# Fitting a nanobody to the helices and strand of an HMA domain

How does a binder grip a surface that is greasy in the middle and charged at the rim? This site, on a heavy-metal-associated (HMA) domain protein from Actinomycetota, offers helices displaying methionine and leucine, bordered by serines and glutamates, with a strand alongside. Burying the hydrophobic side chains can pay well, but nearby polar groups need either water or a suitable partner.

Target sequence: MTTTQIFKASGLHCSSCSMLITMAVEELDGVKAVACNHATGETVVMFDHDAVSAAQIRAAILEAGYAAELVH

The starting binder is a 120-residue nanobody: DVQLVESGGGLVQPGGSLRLSCAASGDISSFNAVGWYRQAPGKQRELVATIFSDGNIYYADSVKGRFTISRDNAKNTVYLQMNSLRPEDTAVYYCNAAKQESEFSITRYWGQGTLVTVSS

Co-folded model of the target and the binder:
């Protein structure tokens, strides 16, 4: 089942930052689409929550070097 | 369109070194990111190292201090120097070039992969 969640990433200053986040999150099985705005840090992820979790997505953003939190 | 051909994989002992090369059919300076991914048997593909067009370089934590990515624009080639290799580095390594077409669209080109096996 596909869901969409928004994460706020911190410390982005350029397009390479948002591209890195996009590339890292896209590699997770079950992720369908990623859009990261480098100006705001807003990262919209569409994923199959049976295949990947929000915690795994957050961990991928952290491994890319950026603090991330789920937006409520 | 763009073809990427990896070379340099092989069997190596733990603690050894290998240098991977990725030859591109097009101008690699035109891409927003060029780099290396790897996929071990039974695992998801992971990003290993990337050079971005703005000069930023990313390394996965698992390879920092051991792997060095570089490129030679005159030869249209990207390199991955892998030192202090461990059994956990065993994987098929893929070259990747990425172009950001818009704020929300990235086009990726992949090589066929080169196998690296680290075993005693």

Every structure and binding outcome here comes from computation, not experiment. Residues are numbered sequentially along each chain, without an antibody numbering scheme. All replacements are in the binder, and each mutant is compared with the template, meaning the best design up to that point.

At the start, the binder's CDR2 loop covers target Ser16, Met19, Leu20 and Ala64. CDR1 also meets Met19, while CDR3 spans the helix from Met19 to Glu27 and reaches the strand at Ala35.

## 1. D54N + Y58D

In CDR2, Asp54 hydrogen-bonds to target Ser16. Tyr58 rests against target Leu20 and Ala64 and hydrogen-bonds to the backbone of Glu63.

Predicted binding is far weaker, and the mutant has no reliable docked position. Aspartate at 58 removes a ring from a hydrophobic patch and brings negative charge toward Glu63. That is a plausible cause, though the two replacements are not separated.

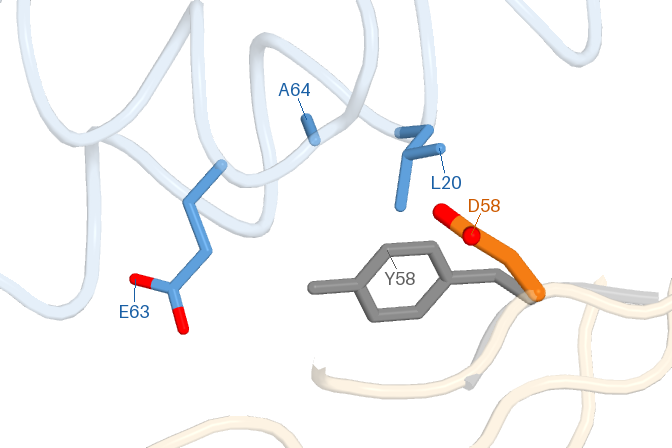
Y58D overlaid on the template's pose near target Leu20, Glu63 and Ala64, with the old side chain gray, the new one orange and target residues blue. In every panel, a dashed line is a polar contact in that particular model; the text goes by what most predictions agree on, which may be fewer bonds.

## 2. D54T + Y58D

Threonine now replaces Asp54, the partner of target Ser16, while aspartate again takes Tyr58's place beside Leu20 and Ala64.

The calculation strongly disfavors this pair and cannot settle on a pose. Suspicion falls on the shared Y58D, but both mutants also give up Asp54.

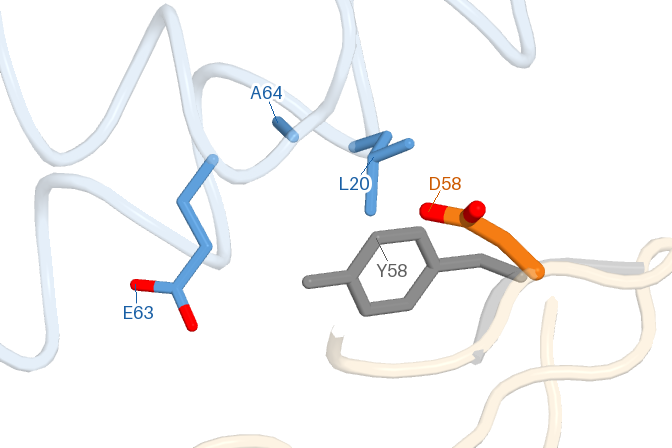
Y58D overlaid on the template's pose, with target Leu20, Glu63 and Ala64.

## 3. Y58W

Tryptophan alone replaces Tyr58, which touches target Leu20, Ala64 and the Glu63 backbone.

Predicted affinity is essentially unchanged, so the template stays. Trp58 covers the same leucine and alanine, and its hydrogen bond goes to the backbone of Ala64 instead. Elsewhere, binder Gln44 loses touch with target Leu28. Either aromatic seems able to supply a broad face and a hydrogen-bond donor here.

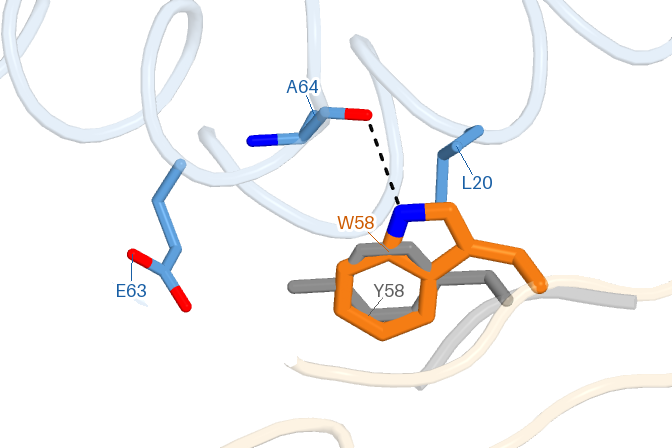
Y58W beside target Leu20, Glu63 and Ala64.

## 4. F52N + D54K

Phe52 lies against target Ser16, Met19 and Leu20, and Asp54 bonds to Ser16.

The calculation rates this mutant about level with the template, which is retained. The nanobody docks differently, however: Asn52 and Lys54 both meet target Glu63, the lysine through a salt bridge. Because the pose changes, the tie does not show that these residues suit the original arrangement.

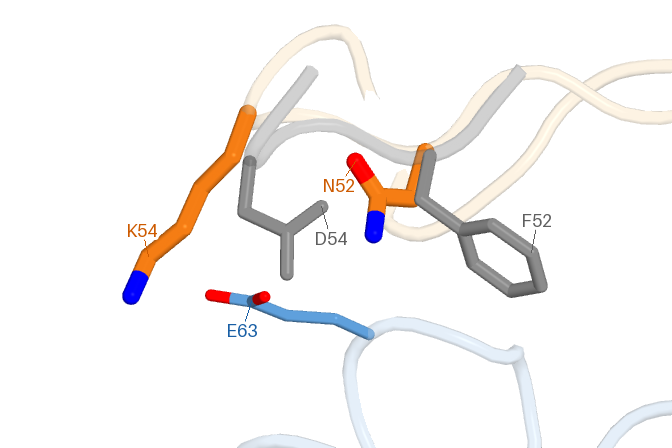
F52N + D54K near target Glu63, with the old binder overlaid on the new pose.

## 5. Y58R + E103D

Arginine replaces Tyr58 over target Leu20 and Ala64. In CDR3, Glu103, which only grazes target Asn37, is shortened to aspartate.

The pair is predicted to destabilize the complex, and no trustworthy pose emerges. Arginine might look like a partner for target Glu63, but it probably covers the hydrophobic patch less well than a ring. Asp103 may share the blame.

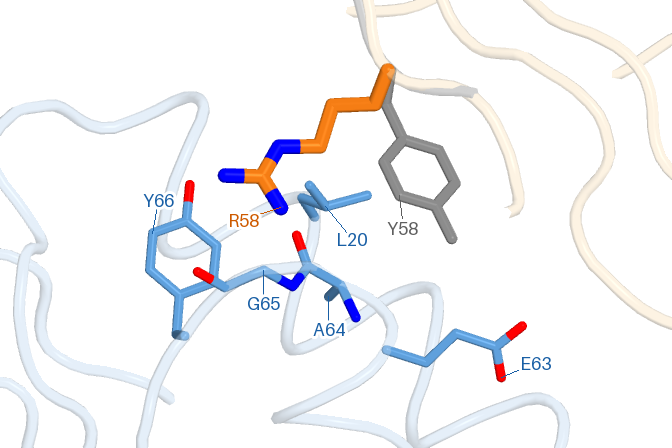
Y58R overlaid on the template's pose, near target Leu20, Glu63, Ala64 and Tyr66.

## 6. E103I + F104W

Both replacements face the target's strand, where Glu103 brushes Asn37 and Phe104 touches Ala35.

Predicted binding is stronger, and this mutant becomes the template. Ile103 lies along target Ala35, Cys36 and Asn37, while Trp104 spreads across target Ala33, Val34, Ala35 and Val44. Binder Gln44 trades its Leu28 contact for a hydrogen bond to the Glu27 backbone. Wider hydrophobic coverage of the strand is the likely benefit, although neither replacement can claim it alone.

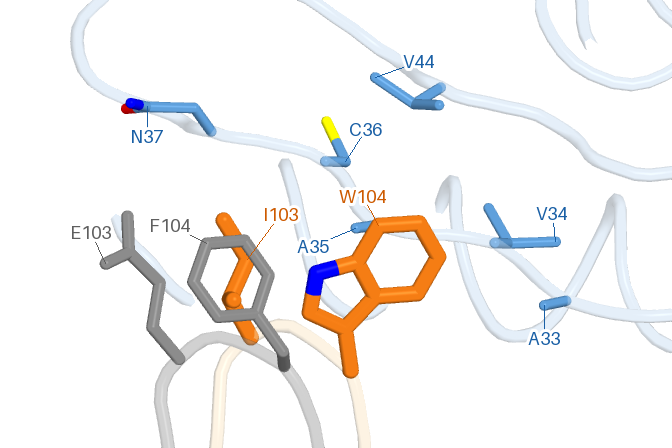
E103I + F104W against target Ala33 through Asn37 and Val44.

## 7. F52Y + N56I

Phe52, over target Ser16, Met19 and Leu20, gains a hydroxyl. Asn56, which hydrogen-bonds to Ser16, becomes isoleucine.

Predicted affinity is lower, and the docking is too uncertain to assign contacts. The hydroxyl could be awkward in a hydrophobic spot, or isoleucine could lose the hydrogen bond without compensation. The pair does not distinguish these explanations.

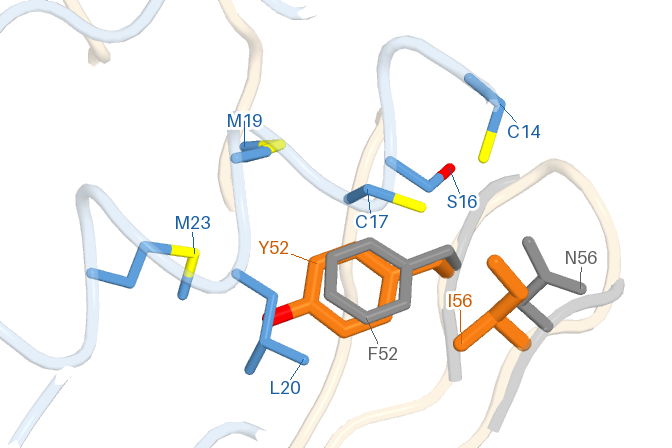
F52Y + N56I near target Ser16, Met19, Leu20 and Met23.

## 8. N56F

Phenylalanine replaces Asn56, the amide bonded to target Ser16.

This replacement is predicted to stabilize the complex and joins the template. Phe56 contacts both Ser16 and Leu20. With just one change, the credit is clear. Covering more of the leucine probably outweighs a hydrogen bond that has to compete with water.

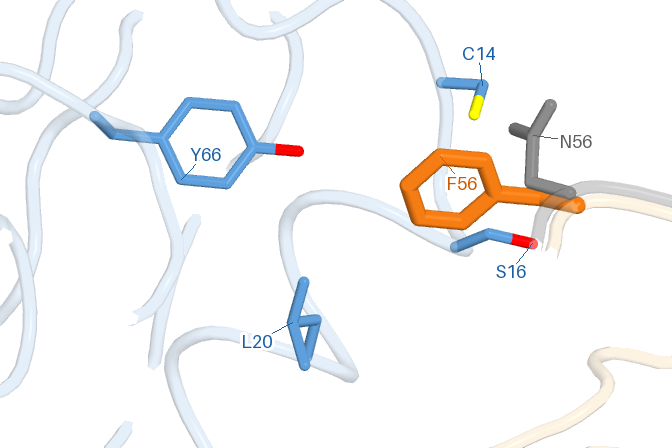
N56F among target Cys14, Ser16, Leu20 and Tyr66.

## 9. Y58W + K99N

Tryptophan is tried again for Tyr58, at target Leu20, Ala64 and the Glu63 backbone. Asparagine replaces Lys99, which skims target Met19.

The calculation favors the pair, and both are carried forward. Trp58 again covers Leu20 and Ala64 and bonds to the Ala64 backbone, while Asn99 remains peripheral. In the binder's framework, Leu47 now meets target Met23, and Gln44 bonds to the Asp29 backbone.

Y58W made no difference in mutant 3. The gain could therefore come from K99N, or from a template that now includes the nearby Phe56.

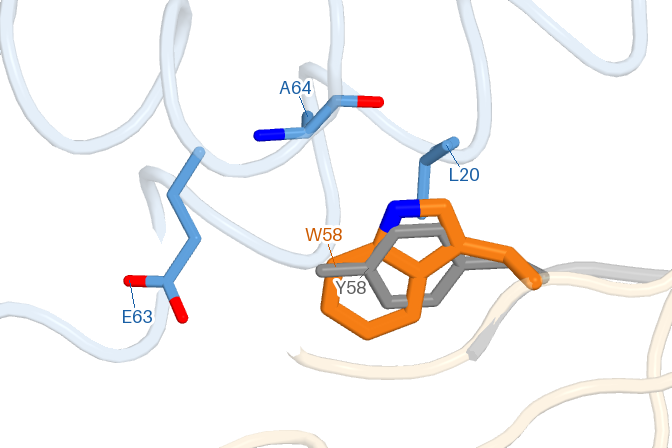
Y58W with target Leu20, Glu63 and Ala64.

## 10. F52W + D54N + R108K

Phe52 covers target Ser16, Met19 and Leu20, and Asp54 bonds to Ser16. Arg108 touches target Met23 and forms salt bridges with Glu26 and Glu27.

Despite the conservative chemistry, predicted binding is weaker. Asn54 keeps the hydrogen bond and Lys108 the salt bridges, but the lysine misses Met23. Trp52 holds Ser16 and Leu20 while exchanging Met19 for Met23. Altered packing around the methionines may be responsible, as may the lost charge at 54.

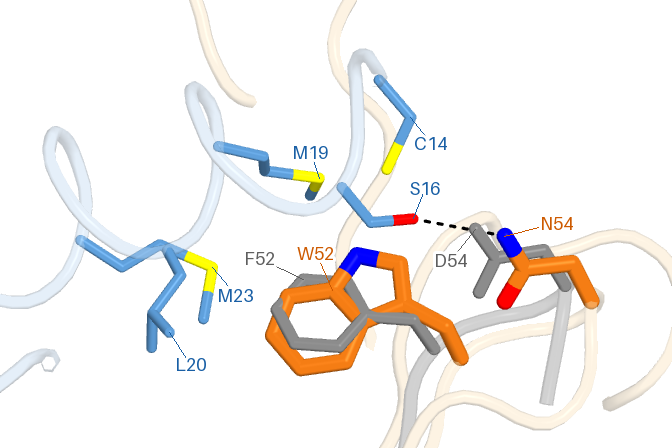
F52W + D54N near target Ser16, Met19, Leu20 and Met23.

## 11. F52I

Isoleucine replaces Phe52 at target Ser16, Met19 and Leu20.

Predicted affinity drops sharply, and the model finds no dependable pose. Hydrophobicity alone is evidently not enough here. A short, branched side chain probably cannot span the helix surface as the flat ring does.

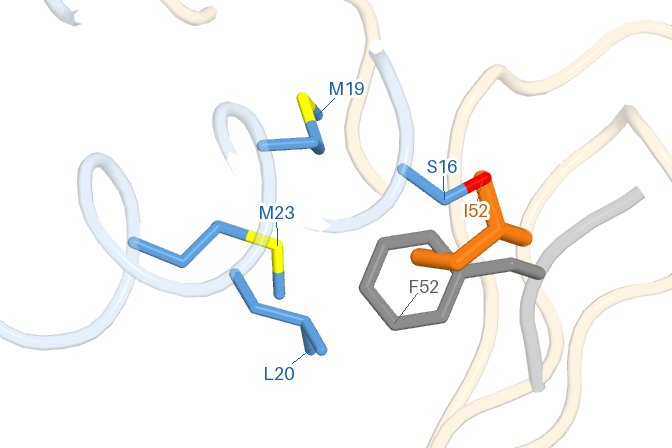
F52I beside target Ser16, Met19, Leu20 and Met23.

## 12. N99F + W104Y + R108H

In CDR3, Asn99 grazes target Met19, and Trp104 covers target Ala33, Val34, Ala35 and Val44. Arg108 touches Met23 and pairs with Glu26 and Glu27.

The combination is predicted to stabilize the complex, making it the new template. Yet the interface looks sparser. Phe99 has no consistent target contact, Tyr104 touches only Ala35, and His108 hydrogen-bonds to Glu26 in place of the salt bridges. Ile103 also lets go of Cys36 and Asn37.

These contacts do not explain the gain. A better-supported loop shape is one possibility, and no single replacement can be credited.

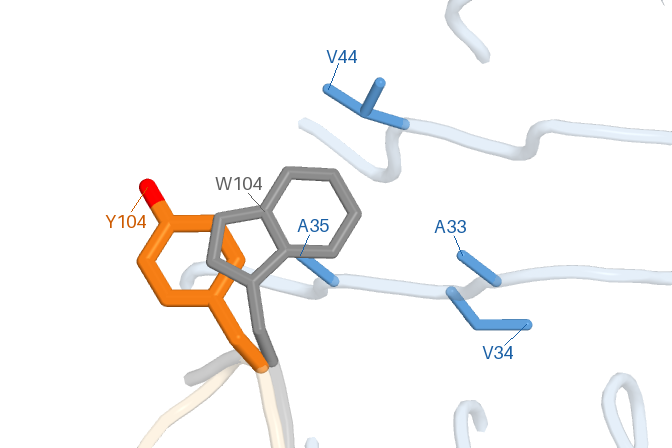
W104Y near target Ala33, Val34, Ala35 and Val44.

## 13. F56N + Y104F

Two positions return to their starting residues: Phe56, which covers target Ser16 and Leu20, and Tyr104, which touches Ala35.

The calculation disfavors the reversal. Asn56 recovers its hydrogen bond to Ser16 but leaves Leu20, while Phe104 keeps the Ala35 contact. Mutant 8 suggests that losing the ring at 56 is costly, though the missing hydroxyl at 104 could also matter.

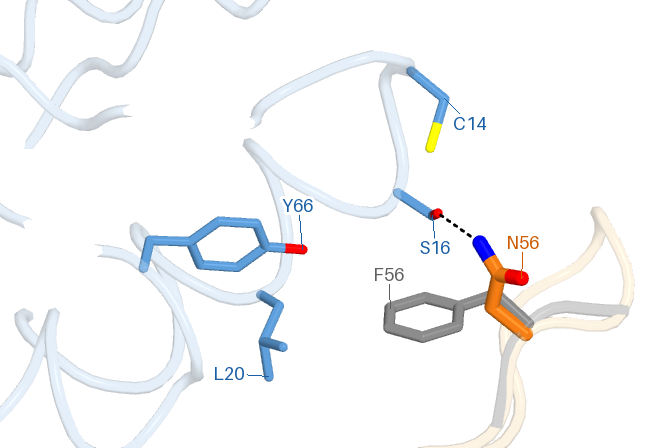
F56N among target Cys14, Ser16, Leu20 and Tyr66.

## 14. D54E

Asp54, hydrogen-bonded to target Ser16, grows by one methylene group.

Predicted binding is weaker. Glu54 has the same charge and still bonds to Ser16, so the contacts offer no explanation. The longer side chain may pay more in flexibility to reach the same partner.

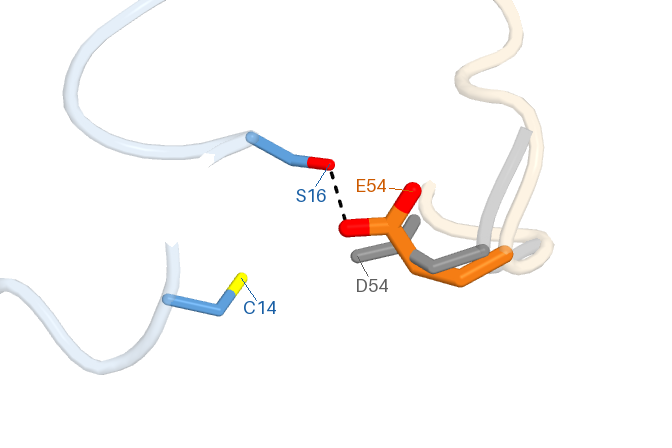
D54E beside target Cys14 and Ser16.

## 15. W58Y + Q100W

In this template, Trp58 touches target Leu20, Glu63 and Ala64 and bonds to the Ala64 backbone. Gln100 lies against target Met19.

Predicted affinity is much lower. Tyr58 keeps Leu20 and Ala64 but has neither the Glu63 contact nor a backbone hydrogen bond. Trp100 still meets Met19, and binder Phe52 picks up Met23. Since tyrosine and tryptophan at 58 were comparable in mutant 3, the bulk at 100 may be shifting the fit, but the two effects are not isolated.

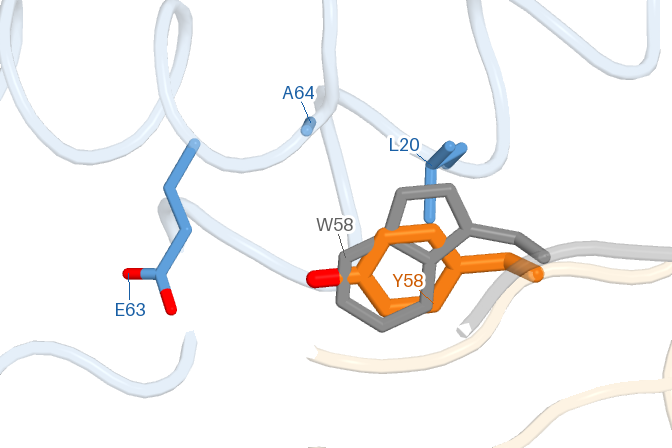
W58Y near target Leu20, Glu63 and Ala64.

## 16. Y104N + H108V

Tyr104 touches target Ala35, and His108 hydrogen-bonds to target Glu26.

This pair is predicted to destabilize the complex severely, leaving its pose unresolved. Asparagine offers little hydrophobic surface to the strand, and valine's side chain cannot hydrogen-bond to a glutamate. CDR3 plausibly loses its hold at both places.

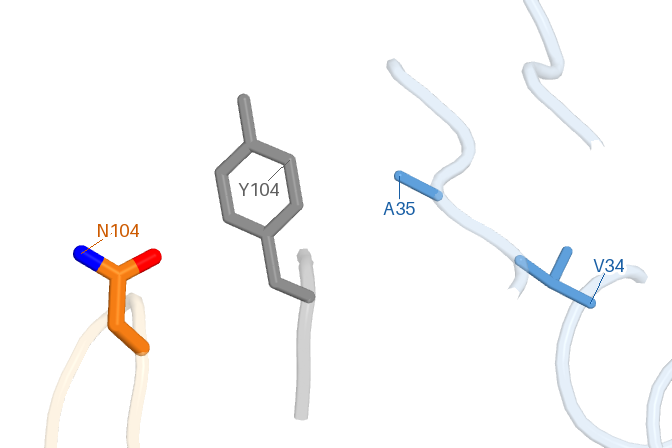
Y104N overlaid on the template's pose, with target Val34 and Ala35.

## 17. I106F

Phenylalanine replaces Ile106, which sits against target Met19 and Thr22.

The mutant is disfavored by the calculation. Phe106 keeps Met19 but swaps Thr22 for Met23. Binder Phe52 also gains Met23, while binder Ala33 loses Met19. The larger ring seems to rearrange packing that already suits isoleucine.

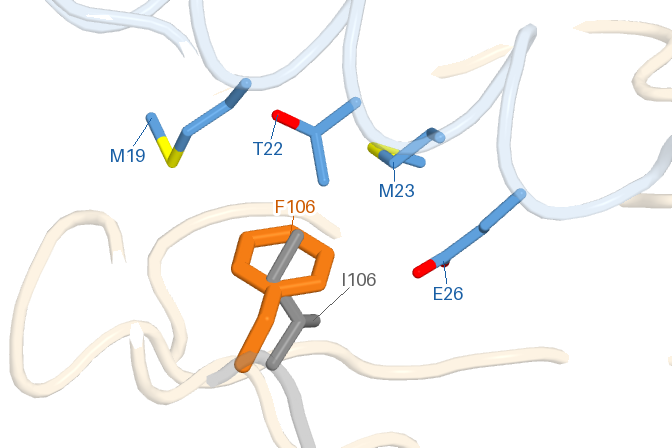
I106F among target Met19, Thr22, Met23 and Glu26.

## What this target wants from a binder

The best design overall is mutant 12, carrying N56F + Y58W + K99F + E103I + F104Y + R108H relative to the start. Its predicted binding is far stronger than the starting nanobody's, and its interface is modelled with confidence.

Final sequence: DVQLVESGGGLVQPGGSLRLSCAASGDISSFNAVGWYRQAPGKQRELVATIFSDGFIWYADSVKGRFTISRDNAKNTVYLQMNSLRPEDTAVYYCNAAFQESIYSITHYWGQGTLVTVSS

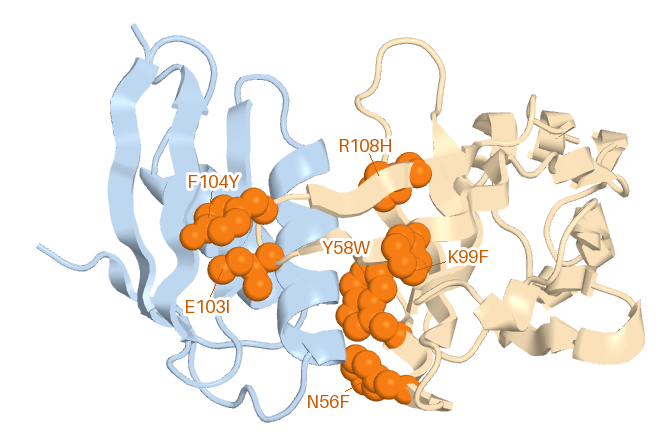
The whole final complex, with the target pale blue, the binder pale orange and side chains that differ from the start as orange spheres.

The predictions favor an aromatic CDR2 around target Leu20. In this pose, binder position 52 does best with phenylalanine, and phenylalanine at 56 beats the hydrogen-bonding asparagine. Position 58 suits an aromatic that can also donate a hydrogen bond to the target's backbone, with tryptophan in the best design. Short Asp54 is the preferred partner for Ser16.

In CDR3, the calculation favors compact Ile106 against target Met19 and Thr22, and designs with Ile103 and an aromatic at 104 over Ala35. Position 108 appears to want a polar partner for Glu26, though not necessarily a salt bridge. Phe99 belongs to the best design but has no clear interface role. Binder Asn32, Ala33, Leu47 and Gln100 complete the cover of the methionines, while Tyr37 and Arg45 engage target Glu27. Of these supporting positions, only 100 is varied here.

The predictions argue against isoleucine at 52, glutamate at 54 and phenylalanine at 106. With less certainty, because they come in combinations, they also discourage charge at 58, tryptophan at 100, and asparagine at 104 paired with valine at 108. Around the target's methionines, the calculation seems to reward fit more than bulk.